User: This site poses a mixed chemical problem. Tyr51, Tyr54, Leu58 and Phe59 offer a greasy, largely aromatic surface on a helix, but Lys5, Arg12, Arg52 and Lys63 put positive charge around it. A binder has to bury the first group without leaving the second poorly matched. The target is a polymerase beta nucleotidyltransferase domain-containing protein from a Gemmatimonadota bacterium, and the binder is a nanobody. Numbering runs sequentially along each chain.
Target sequence: MILDKDREAITRTAKTYRIKRLVLFGSSADPVREGRDIDLGVEGLPANDFYRFYGDLLFCVSKPVDLVDLSQDSKFTRLIRQEGVPLYDAAQNAG
Starting binder sequence: QVQLVETGGGLVQPGGSLRLSCAASGFTFSNSGMGWARQVPGKGLEWVSYIRDSRFIFYQDSVKGRFTISRDNAKSTVYLQMNSLKPEDTAVYYCATDEEDDYDYIPEISWGQGTQVTVSS

This is the structural model for those sequences.
């Protein structure tokens, strides 16, 4: 799990980038334990914005972020899409 | 008032090295996160590196193993050691900080003026 403060900061930042989806993975997807890092997958973020978004997150979270671009197709990104815990979905937040 | 002054840019051949410095004033430096971003021609702004403390350091993948961020809190200065420079590292490099140490708030990022790094034969 991640802290509520970090969840709020990540969600606010994602809205400014028009990200399609964010997914927690690794230790961040654990419903009980707080991980040492924020393990985050992103979908729908243009490649040119990846490191802009990444750095903006680092200024507003309490822990280091491991950000993975889910637009790439690999065994790792397929696992994240399958087993990750949804954090943010633009279709759910169209308001 | 926050002031960030970058120095150390210049023209260097591929494979060369530069050390960027960012002198900071007008805020409590020791508690603030410090970052280096670059404006790549035709691509926009991207974060290169970030440091809060020894357990909170970030490098983008394209610079890992070549660049090292460090800070000297006694001198209120952050550094970026850039080794094995490539033409694609050519950019204006900016030092940046959020003077607030409350990370559950919307950050207000302050920027330096930038320093040009050009990697060309």
């Amino acid at each position: 799990m991640i802290l509520d403060k970090d969840r709020e900061a990540i969600t606010r930042t994602a809205k400014t980038y028009r990200i399609k989806r964010l997914v927690l993975f690794g230790s961040s997807a654990d419903p009980v334990r707080e991980g040492r890092d924020i393990d985050l997958g992103v979908e729908g973020l243009p490649a040119n914005d990846f490191y802009r978004f990444y750095g903006d997150l680092l200024f507003c979270v309490s822990k280091p972020v491991d950000l993975v671009d889910l637009s790439q197709d690999s065994k790792f990104t397929r696992l994240i899409r399958q087993e990750g815990v949804p954090l943010y979905d633009a279709a759910q937040n169209a308001g | 008032q926050v002031q960030l002054v970058e120095t150390g840019g210049g023209l260097v051949q591929p494979g060369g090295s530069l050390r960027l410095s960012c002198a900071a004033s007008g805020f409590t430096f020791s508690n603030s996160g410090m970052g280096w971003a670059r404006q790549v021609p035709g691509k926009g702004l991207e974060w290169v590196s970030y440091i809060r403390d020894s357990r909170f350091i970030f490098y983008q993948d394209s610079v890992k193993g070549r660049f090292t961020i460090s800070r000297d809190n006694a001198k209120s200065t952050v550094y970026l050691q850039m080794n094995s420079l490539k033409p694609e590292d050519t950019a204006v490099y900016y030092c940046a900080t959020d003077e607030e140490d409350d990370y559950d708030y919307i950050p207000e990022i302050s920027w330096g003026q930038g320093t040009q790094v050009t990697v060309s034969s």
How does the starting design approach the site?

Model: Mostly through CDR2. In the modelled pose, the binder's Tyr50 packs against the target's Leu58 and Phe59, Phe56 against Leu58, Lys63 and Pro64, and Phe58 against Tyr51, Tyr54 and Leu58. Arg52 hydrogen-bonds to the backbone of Leu58 and Val61. Framework residues Trp47 and Asp61 bond to Tyr51, while CDR3 covers Phe59 and reaches Lys5 and Arg12. Nothing here is measured: the structures are computed, and each swap's effect is inferred from how a structure prediction model scores the interface.

User: Take Asp53Asn/Phe56Trp, both in CDR2. Asp53 has no steady target contact; Phe56 sits on Leu58, Lys63 and Pro64. Is the variant predicted to improve on the working design?

Model: No, it is a large predicted step backward, so the working design stays as it was. The model no longer places the binder with confidence. Tryptophan's extra bulk may not fit where Phe56 sat, though the paired swaps can't be separated here.

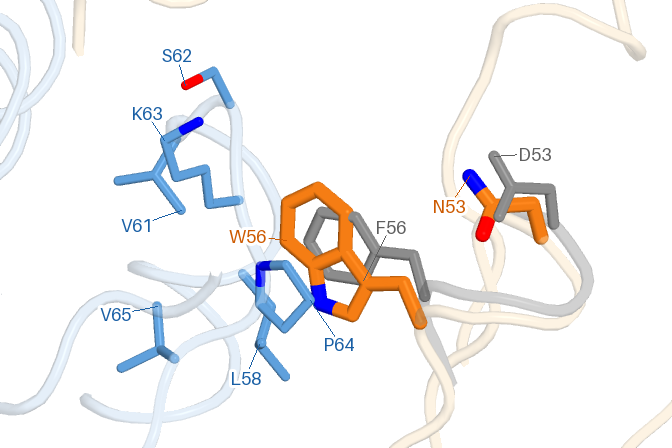
Close-up of Asp53Asn/Phe56Trp, with old side chains gray, new ones orange and target residues blue, including Leu58, Lys63 and Pro64. The close-ups each come from a single predicted structure, whose polar contacts are dashed; the description keeps to bonds found in a majority of the models.

User: Next, Asp102Glu in CDR3. Asp102 has no steady contact with the target. Would you keep the swap or drop it?

Model: Either way; predicted binding hardly shifts, and the working design keeps Asp102. Glu102 finds no steady contact either. The swap preserves the negative charge and adds only a little length, which probably matters little at a residue that isn't engaged.

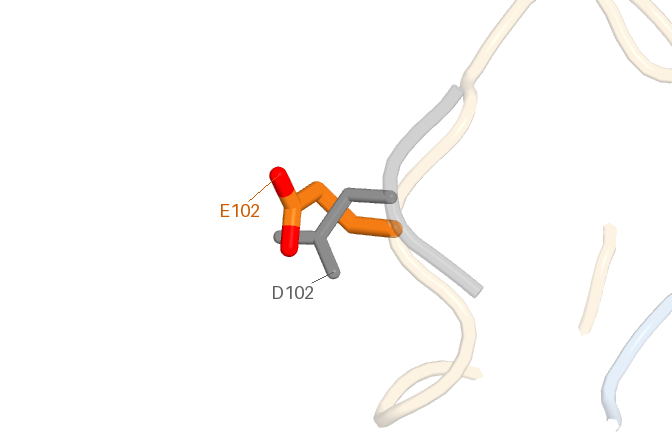
Close-up of Asp102Glu, with no target residue close enough to be drawn.

User: What does Tyr50Ile/Asp98Tyr do to binding strength? Tyr50, in CDR2, packs on Leu58 and Phe59; Asp98, in CDR3, lies against Phe59.

Model: Predicted binding strength falls sharply, and both swaps are left out. No reliable pose remains. Isoleucine is greasy but lacks tyrosine's aromatic ring and hydroxyl, which may be part of the trouble. The new Tyr98 could also contribute; this step can't say which.

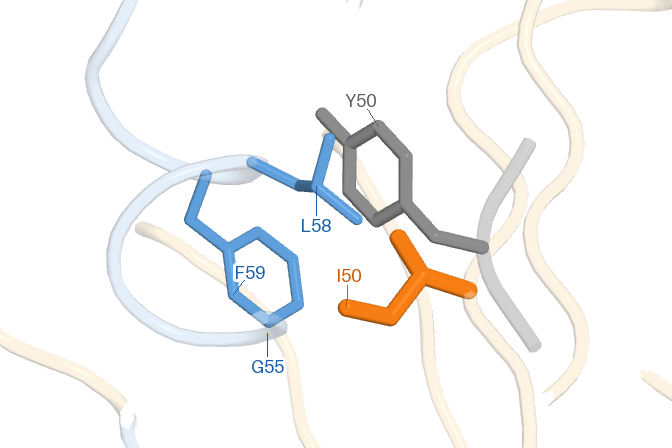
Close-up of the Tyr50 to Ile swap, with the target's Gly55, Leu58 and Phe59.

User: Consider Gly35Ile. Gly35 is in CDR1 and only grazes Phe59. Is this expected to be an improvement?

Model: No, it is a big step backward by prediction, and Gly35 stays. The binder loses its confident placement. A likely reason is size: isoleucine puts a bulky side chain where glycine had none.

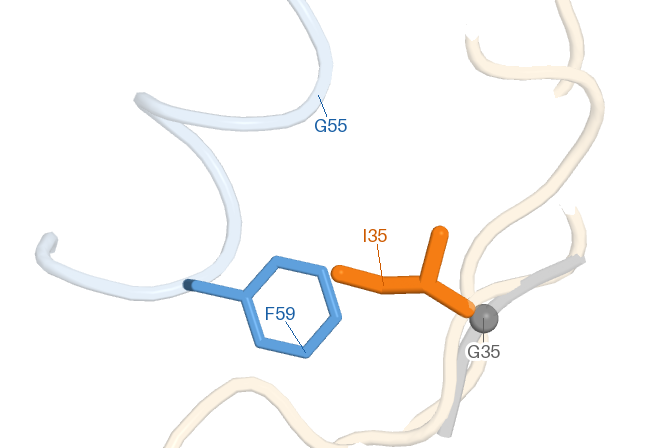
Close-up of Gly35Ile, the variant laid onto the earlier design's pose, with Gly55 and Phe59 of the target.

User: And Gly35Val/Thr97Gly? Both old residues, Thr97 being in CDR3, make only marginal contact with Phe59. Keep or drop?

Model: Drop it; predicted binding suffers badly, again with no dependable pose. Valine is smaller than isoleucine but still far bulkier than glycine, so crowding at 35 remains a plausible cause. Whether losing Thr97 also hurts is unresolved.

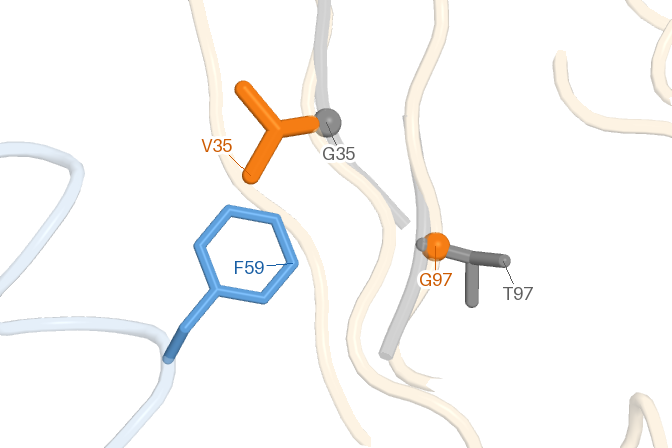
Close-up of Gly35Val/Thr97Gly, the variant laid onto the earlier design's pose, with the target's Phe59.

User: How would Phe58Val/Ile106Glu affect binding strength? Phe58, in CDR2, packs on Tyr51, Tyr54 and Leu58, while Ile106, in CDR3, rests on Arg12.

Model: The model expects a severe loss of binding strength, so neither swap is carried forward. The interface is no longer confidently placed. Valine offers less surface than phenylalanine to the two tyrosines, which may explain some of the loss. Glu106 has the opposite charge to Arg12, yet that doesn't rescue the pair.

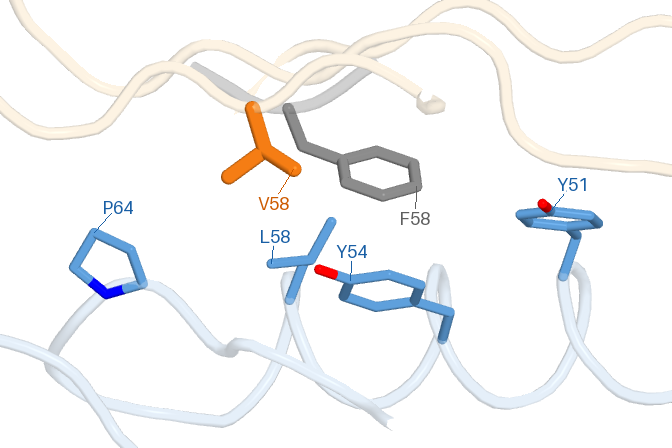
Close-up of the Phe58 to Val swap, with Tyr51, Tyr54, Leu58 and Pro64 of the target.

User: Now Phe58Gln alone, at that same contact with Tyr51, Tyr54 and Leu58. Is it predicted to beat the working design?

Model: No, it falls far behind, and Phe58 remains. The confident pose disappears with this single swap. Glutamine is polar and has no ring, so it is probably a poor replacement on such a greasy, aromatic surface.

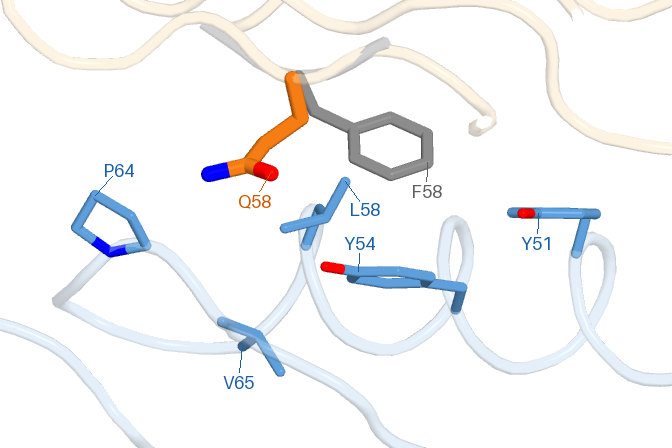
Close-up of Phe58Gln, the variant laid onto the earlier design's pose, with Tyr51, Tyr54 and Leu58 among the target residues.

User: Then Phe58Ile, which keeps the position greasy against those three residues. Keep it or drop it?

Model: Drop it; predicted binding is much weaker, and the pose is lost once more. Since isoleucine is hydrophobic, greasiness alone doesn't seem to be enough. The flat aromatic ring appears to matter.

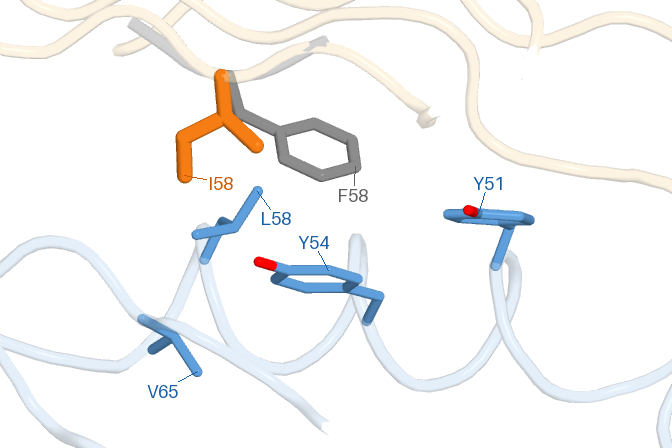
Close-up of Phe58Ile, the variant laid onto the earlier design's pose, with the target's Tyr51, Tyr54, Leu58 and Val65.

User: What is the impact of Tyr50Arg on binding strength, given that Tyr50 packs on Leu58 and Phe59?

Model: A steep predicted decrease; Tyr50 stays. The model finds no trustworthy placement for the binder. Arginine brings a positive charge to a hydrophobic contact, a likely mismatch.

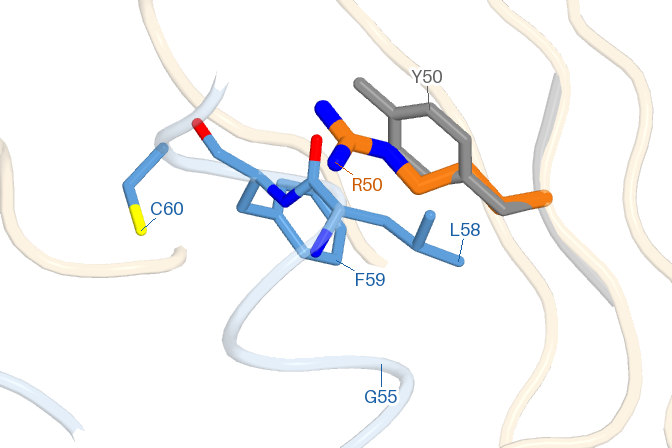
Close-up of Tyr50Arg, the variant laid onto the earlier design's pose, with Gly55, Leu58, Phe59 and Cys60 of the target.

User: Try Asp98Gln. Asp98 lies against Phe59 from CDR3. Does the variant improve on the working design, as predicted?

Model: No, the two come out roughly equal, and the working design keeps Asp98. Gln98 still packs on Phe59, though the binder's Pro107 loses its own contact there. Removing the charge at 98 seems tolerable, but not helpful by itself.

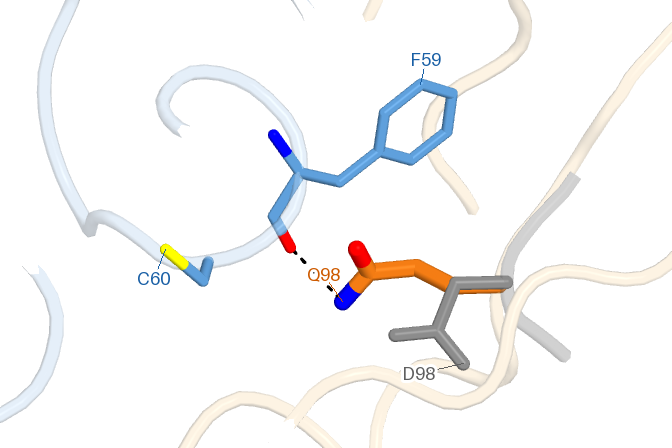
Close-up of Asp98Gln, with the target's Phe59 and Cys60.

User: How about Asp53Asn/Asp98Ser? Asp53 has no steady contact, and Asp98 packs on Phe59. Keep or drop?

Model: Keep it; binding is predicted to improve, and the working design now carries Asn53 and Ser98. The contacts don't explain why: Asn53 still touches nothing steadily, and Ser98 only brushes Phe59. Two negative charges are gone, but the credit can't be divided between the swaps.

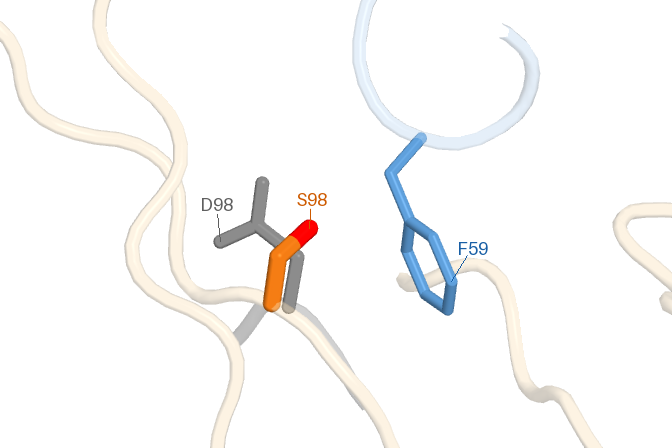
Close-up of the Asp98 to Ser swap, with the target's Phe59.

User: On that new background, what would Phe56Arg/Phe58Leu do to binding strength? Phe56 covers Leu58, Lys63 and Pro64; Phe58 covers Tyr51, Tyr54 and Leu58.

Model: Predicted binding strength drops drastically, so both phenylalanines stay. No confident interface survives. Arg56 would put positive charge near Lys63, and Leu58 on the binder would lack an aromatic ring; either could be to blame.

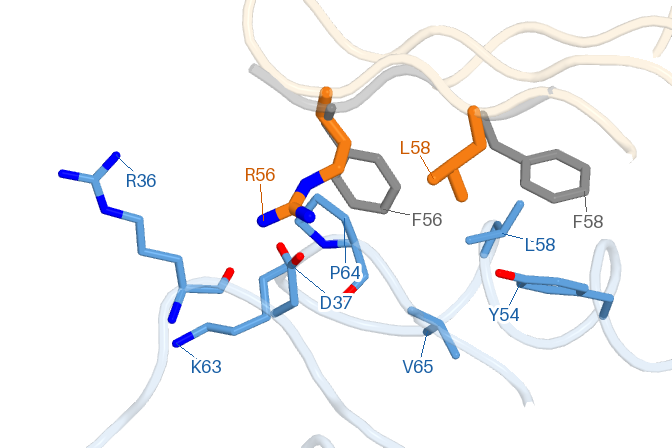
Close-up of Phe56Arg/Phe58Leu, the variant laid onto the earlier design's pose, with Tyr54, Leu58, Lys63 and Pro64 among the target residues.

User: Glu99Asp is a small change in CDR3, at a residue without steady target contact. Is it predicted to be better?

Model: No, about equal, and Glu99 is retained. Asp99 makes no steady contact either. The charge is unchanged and the side chain only slightly shorter, so a muted effect is unsurprising.

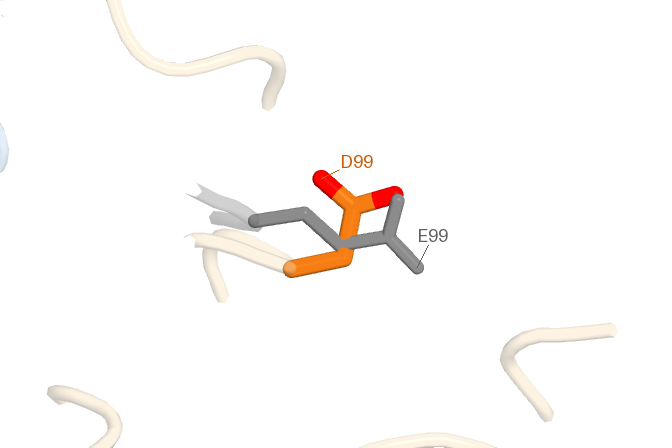
Close-up of Glu99Asp, with no target residue close enough to be drawn.

User: Consider Asp104Gly, also in CDR3. Asp104 paired with Lys5 in the starting pose but has no steady contact in the working design. Keep or drop?

Model: Keep it; predicted binding improves, and Gly104 joins the working design. The backbone at 104 now hydrogen-bonds to Arg12 and to the backbone of Cys60. Elsewhere in the loop, Asp102 forms a salt bridge with Lys5, and Tyr103 packs on Phe59 and Val61. Glycine's lack of a side chain may let the loop settle closer to the target.

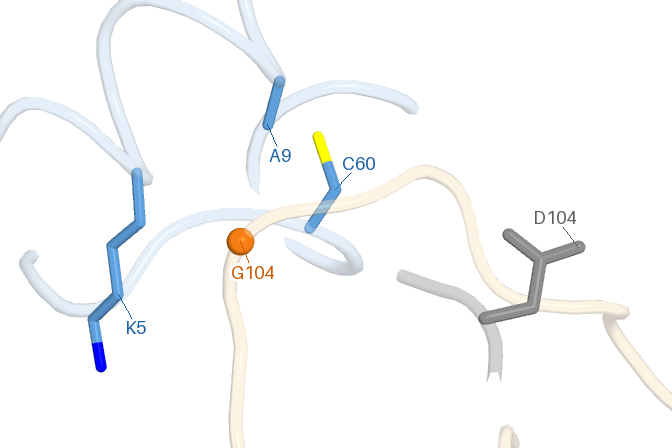
Close-up of Asp104Gly, the old binder laid onto the new pose, with Lys5, Ala9 and Cys60 of the target.

User: What would Gly104Val do to binding strength, given those backbone bonds to Arg12 and Cys60?

Model: It is predicted to weaken binding, plainly though not drastically, so Gly104 stays. Both backbone bonds go, as do the Asp102 salt bridge and Tyr103's packing on Phe59. New contacts from Tyr105 to Arg12 and Ile106 to Thr16 don't make up for them. Valine's bulk is the likely obstacle.

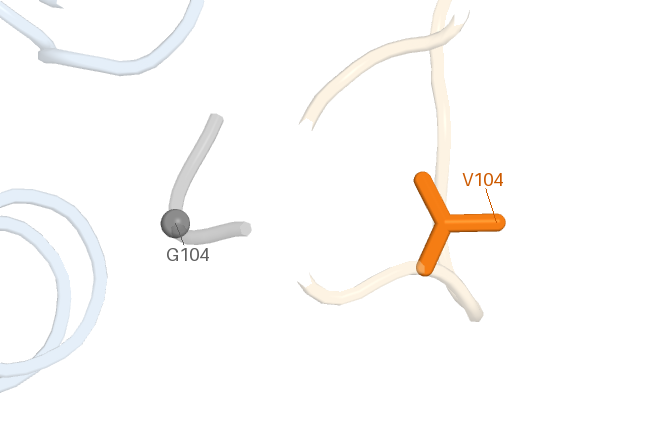
Close-up of Gly104Val, the old binder laid onto the new pose, with no target residue close enough to be drawn.

User: Phe56Asn tests position 56 alone, where Phe56 packs on Leu58, Lys63 and Pro64. Is an improvement predicted?

Model: No, a large step backward, and Phe56 is kept. The confident pose vanishes. Asparagine is small and polar, so it probably can't replace phenylalanine's broad hydrophobic contact.

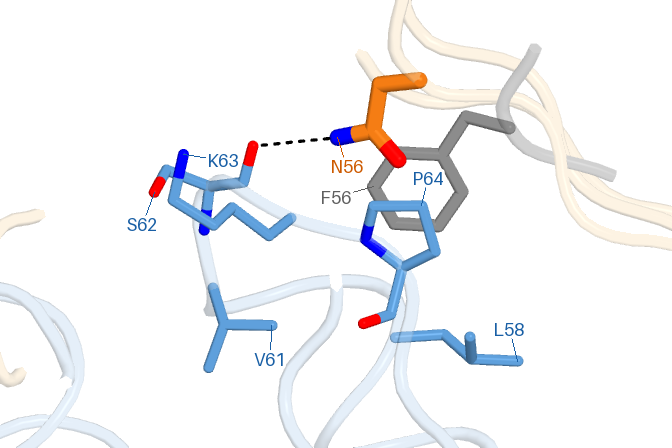
Close-up of Phe56Asn, with the target's Leu58, Val61, Ser62, Lys63 and Pro64.

User: And Ile109Leu, at the CDR3 residue that packs on Phe59? Keep it or drop it?

Model: Keep it; binding is predicted to improve, and Leu109 enters the working design. It still packs on Phe59, while the Asp102 salt bridge with Lys5 disappears. The listed contacts don't account for the gain; leucine's different shape may simply suit Phe59 better.

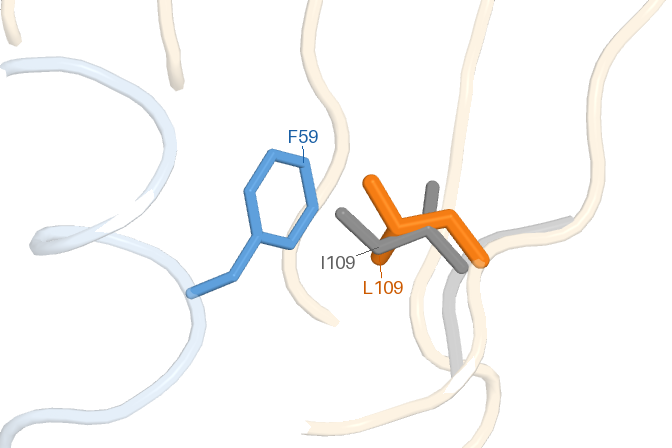
Close-up of Ile109Leu, with the target's Phe59.

User: Which design stands as the overall best, then?

Model: The one carrying Asp53Asn, Asp98Ser, Asp104Gly and Ile109Leu. It is predicted to be far better than the start, with a confidently modelled interface.
Final binder sequence: QVQLVETGGGLVQPGGSLRLSCAASGFTFSNSGMGWARQVPGKGLEWVSYIRNSRFIFYQDSVKGRFTISRDNAKSTVYLQMNSLKPEDTAVYYCATSEEDDYGYIPELSWGQGTQVTVSS

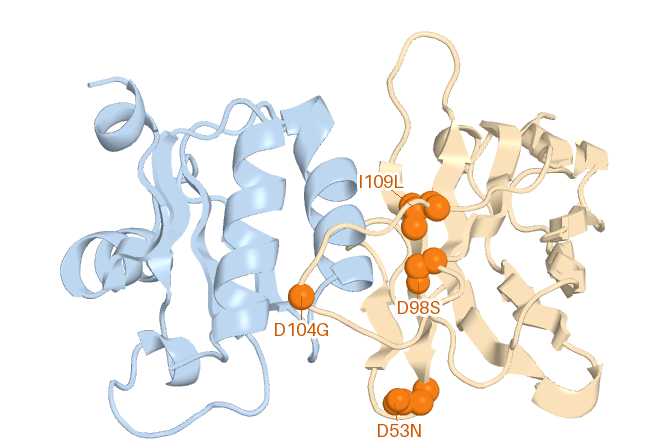
The whole final complex, target pale blue and binder pale orange, with the side chains that differ from the start as orange spheres.

User: What does this target want from a binder?

Model: The predictions favor an aromatic CDR2 core. Phe58 should stay phenylalanine against Tyr51, Tyr54 and Leu58: glutamine and isoleucine each fail alone, and valine and leucine fail in pairs. Phe56 also looks essential; asparagine fails alone, tryptophan and arginine in combinations. At 50, keep tyrosine over Leu58 and Phe59, and avoid arginine; isoleucine is doubtful, having been tried only alongside Tyr98.

Glycine suits two tight places. At 35, avoid isoleucine, and probably valine. At 104, glycine is favored over aspartate and valine, with its backbone bonded to Arg12 and Cys60. At 109, leucine is favored over isoleucine against Phe59.

Charge matters less clearly. Asn53 and Ser98 help as a pair, while the small acidic exchanges at 99 and 102 change little. The salt bridge to Lys5 seems dispensable, since the best design lacks it. Trp47, Arg52 and Asp61 hold polar contacts in the model, but they are never varied, so their importance remains an inference.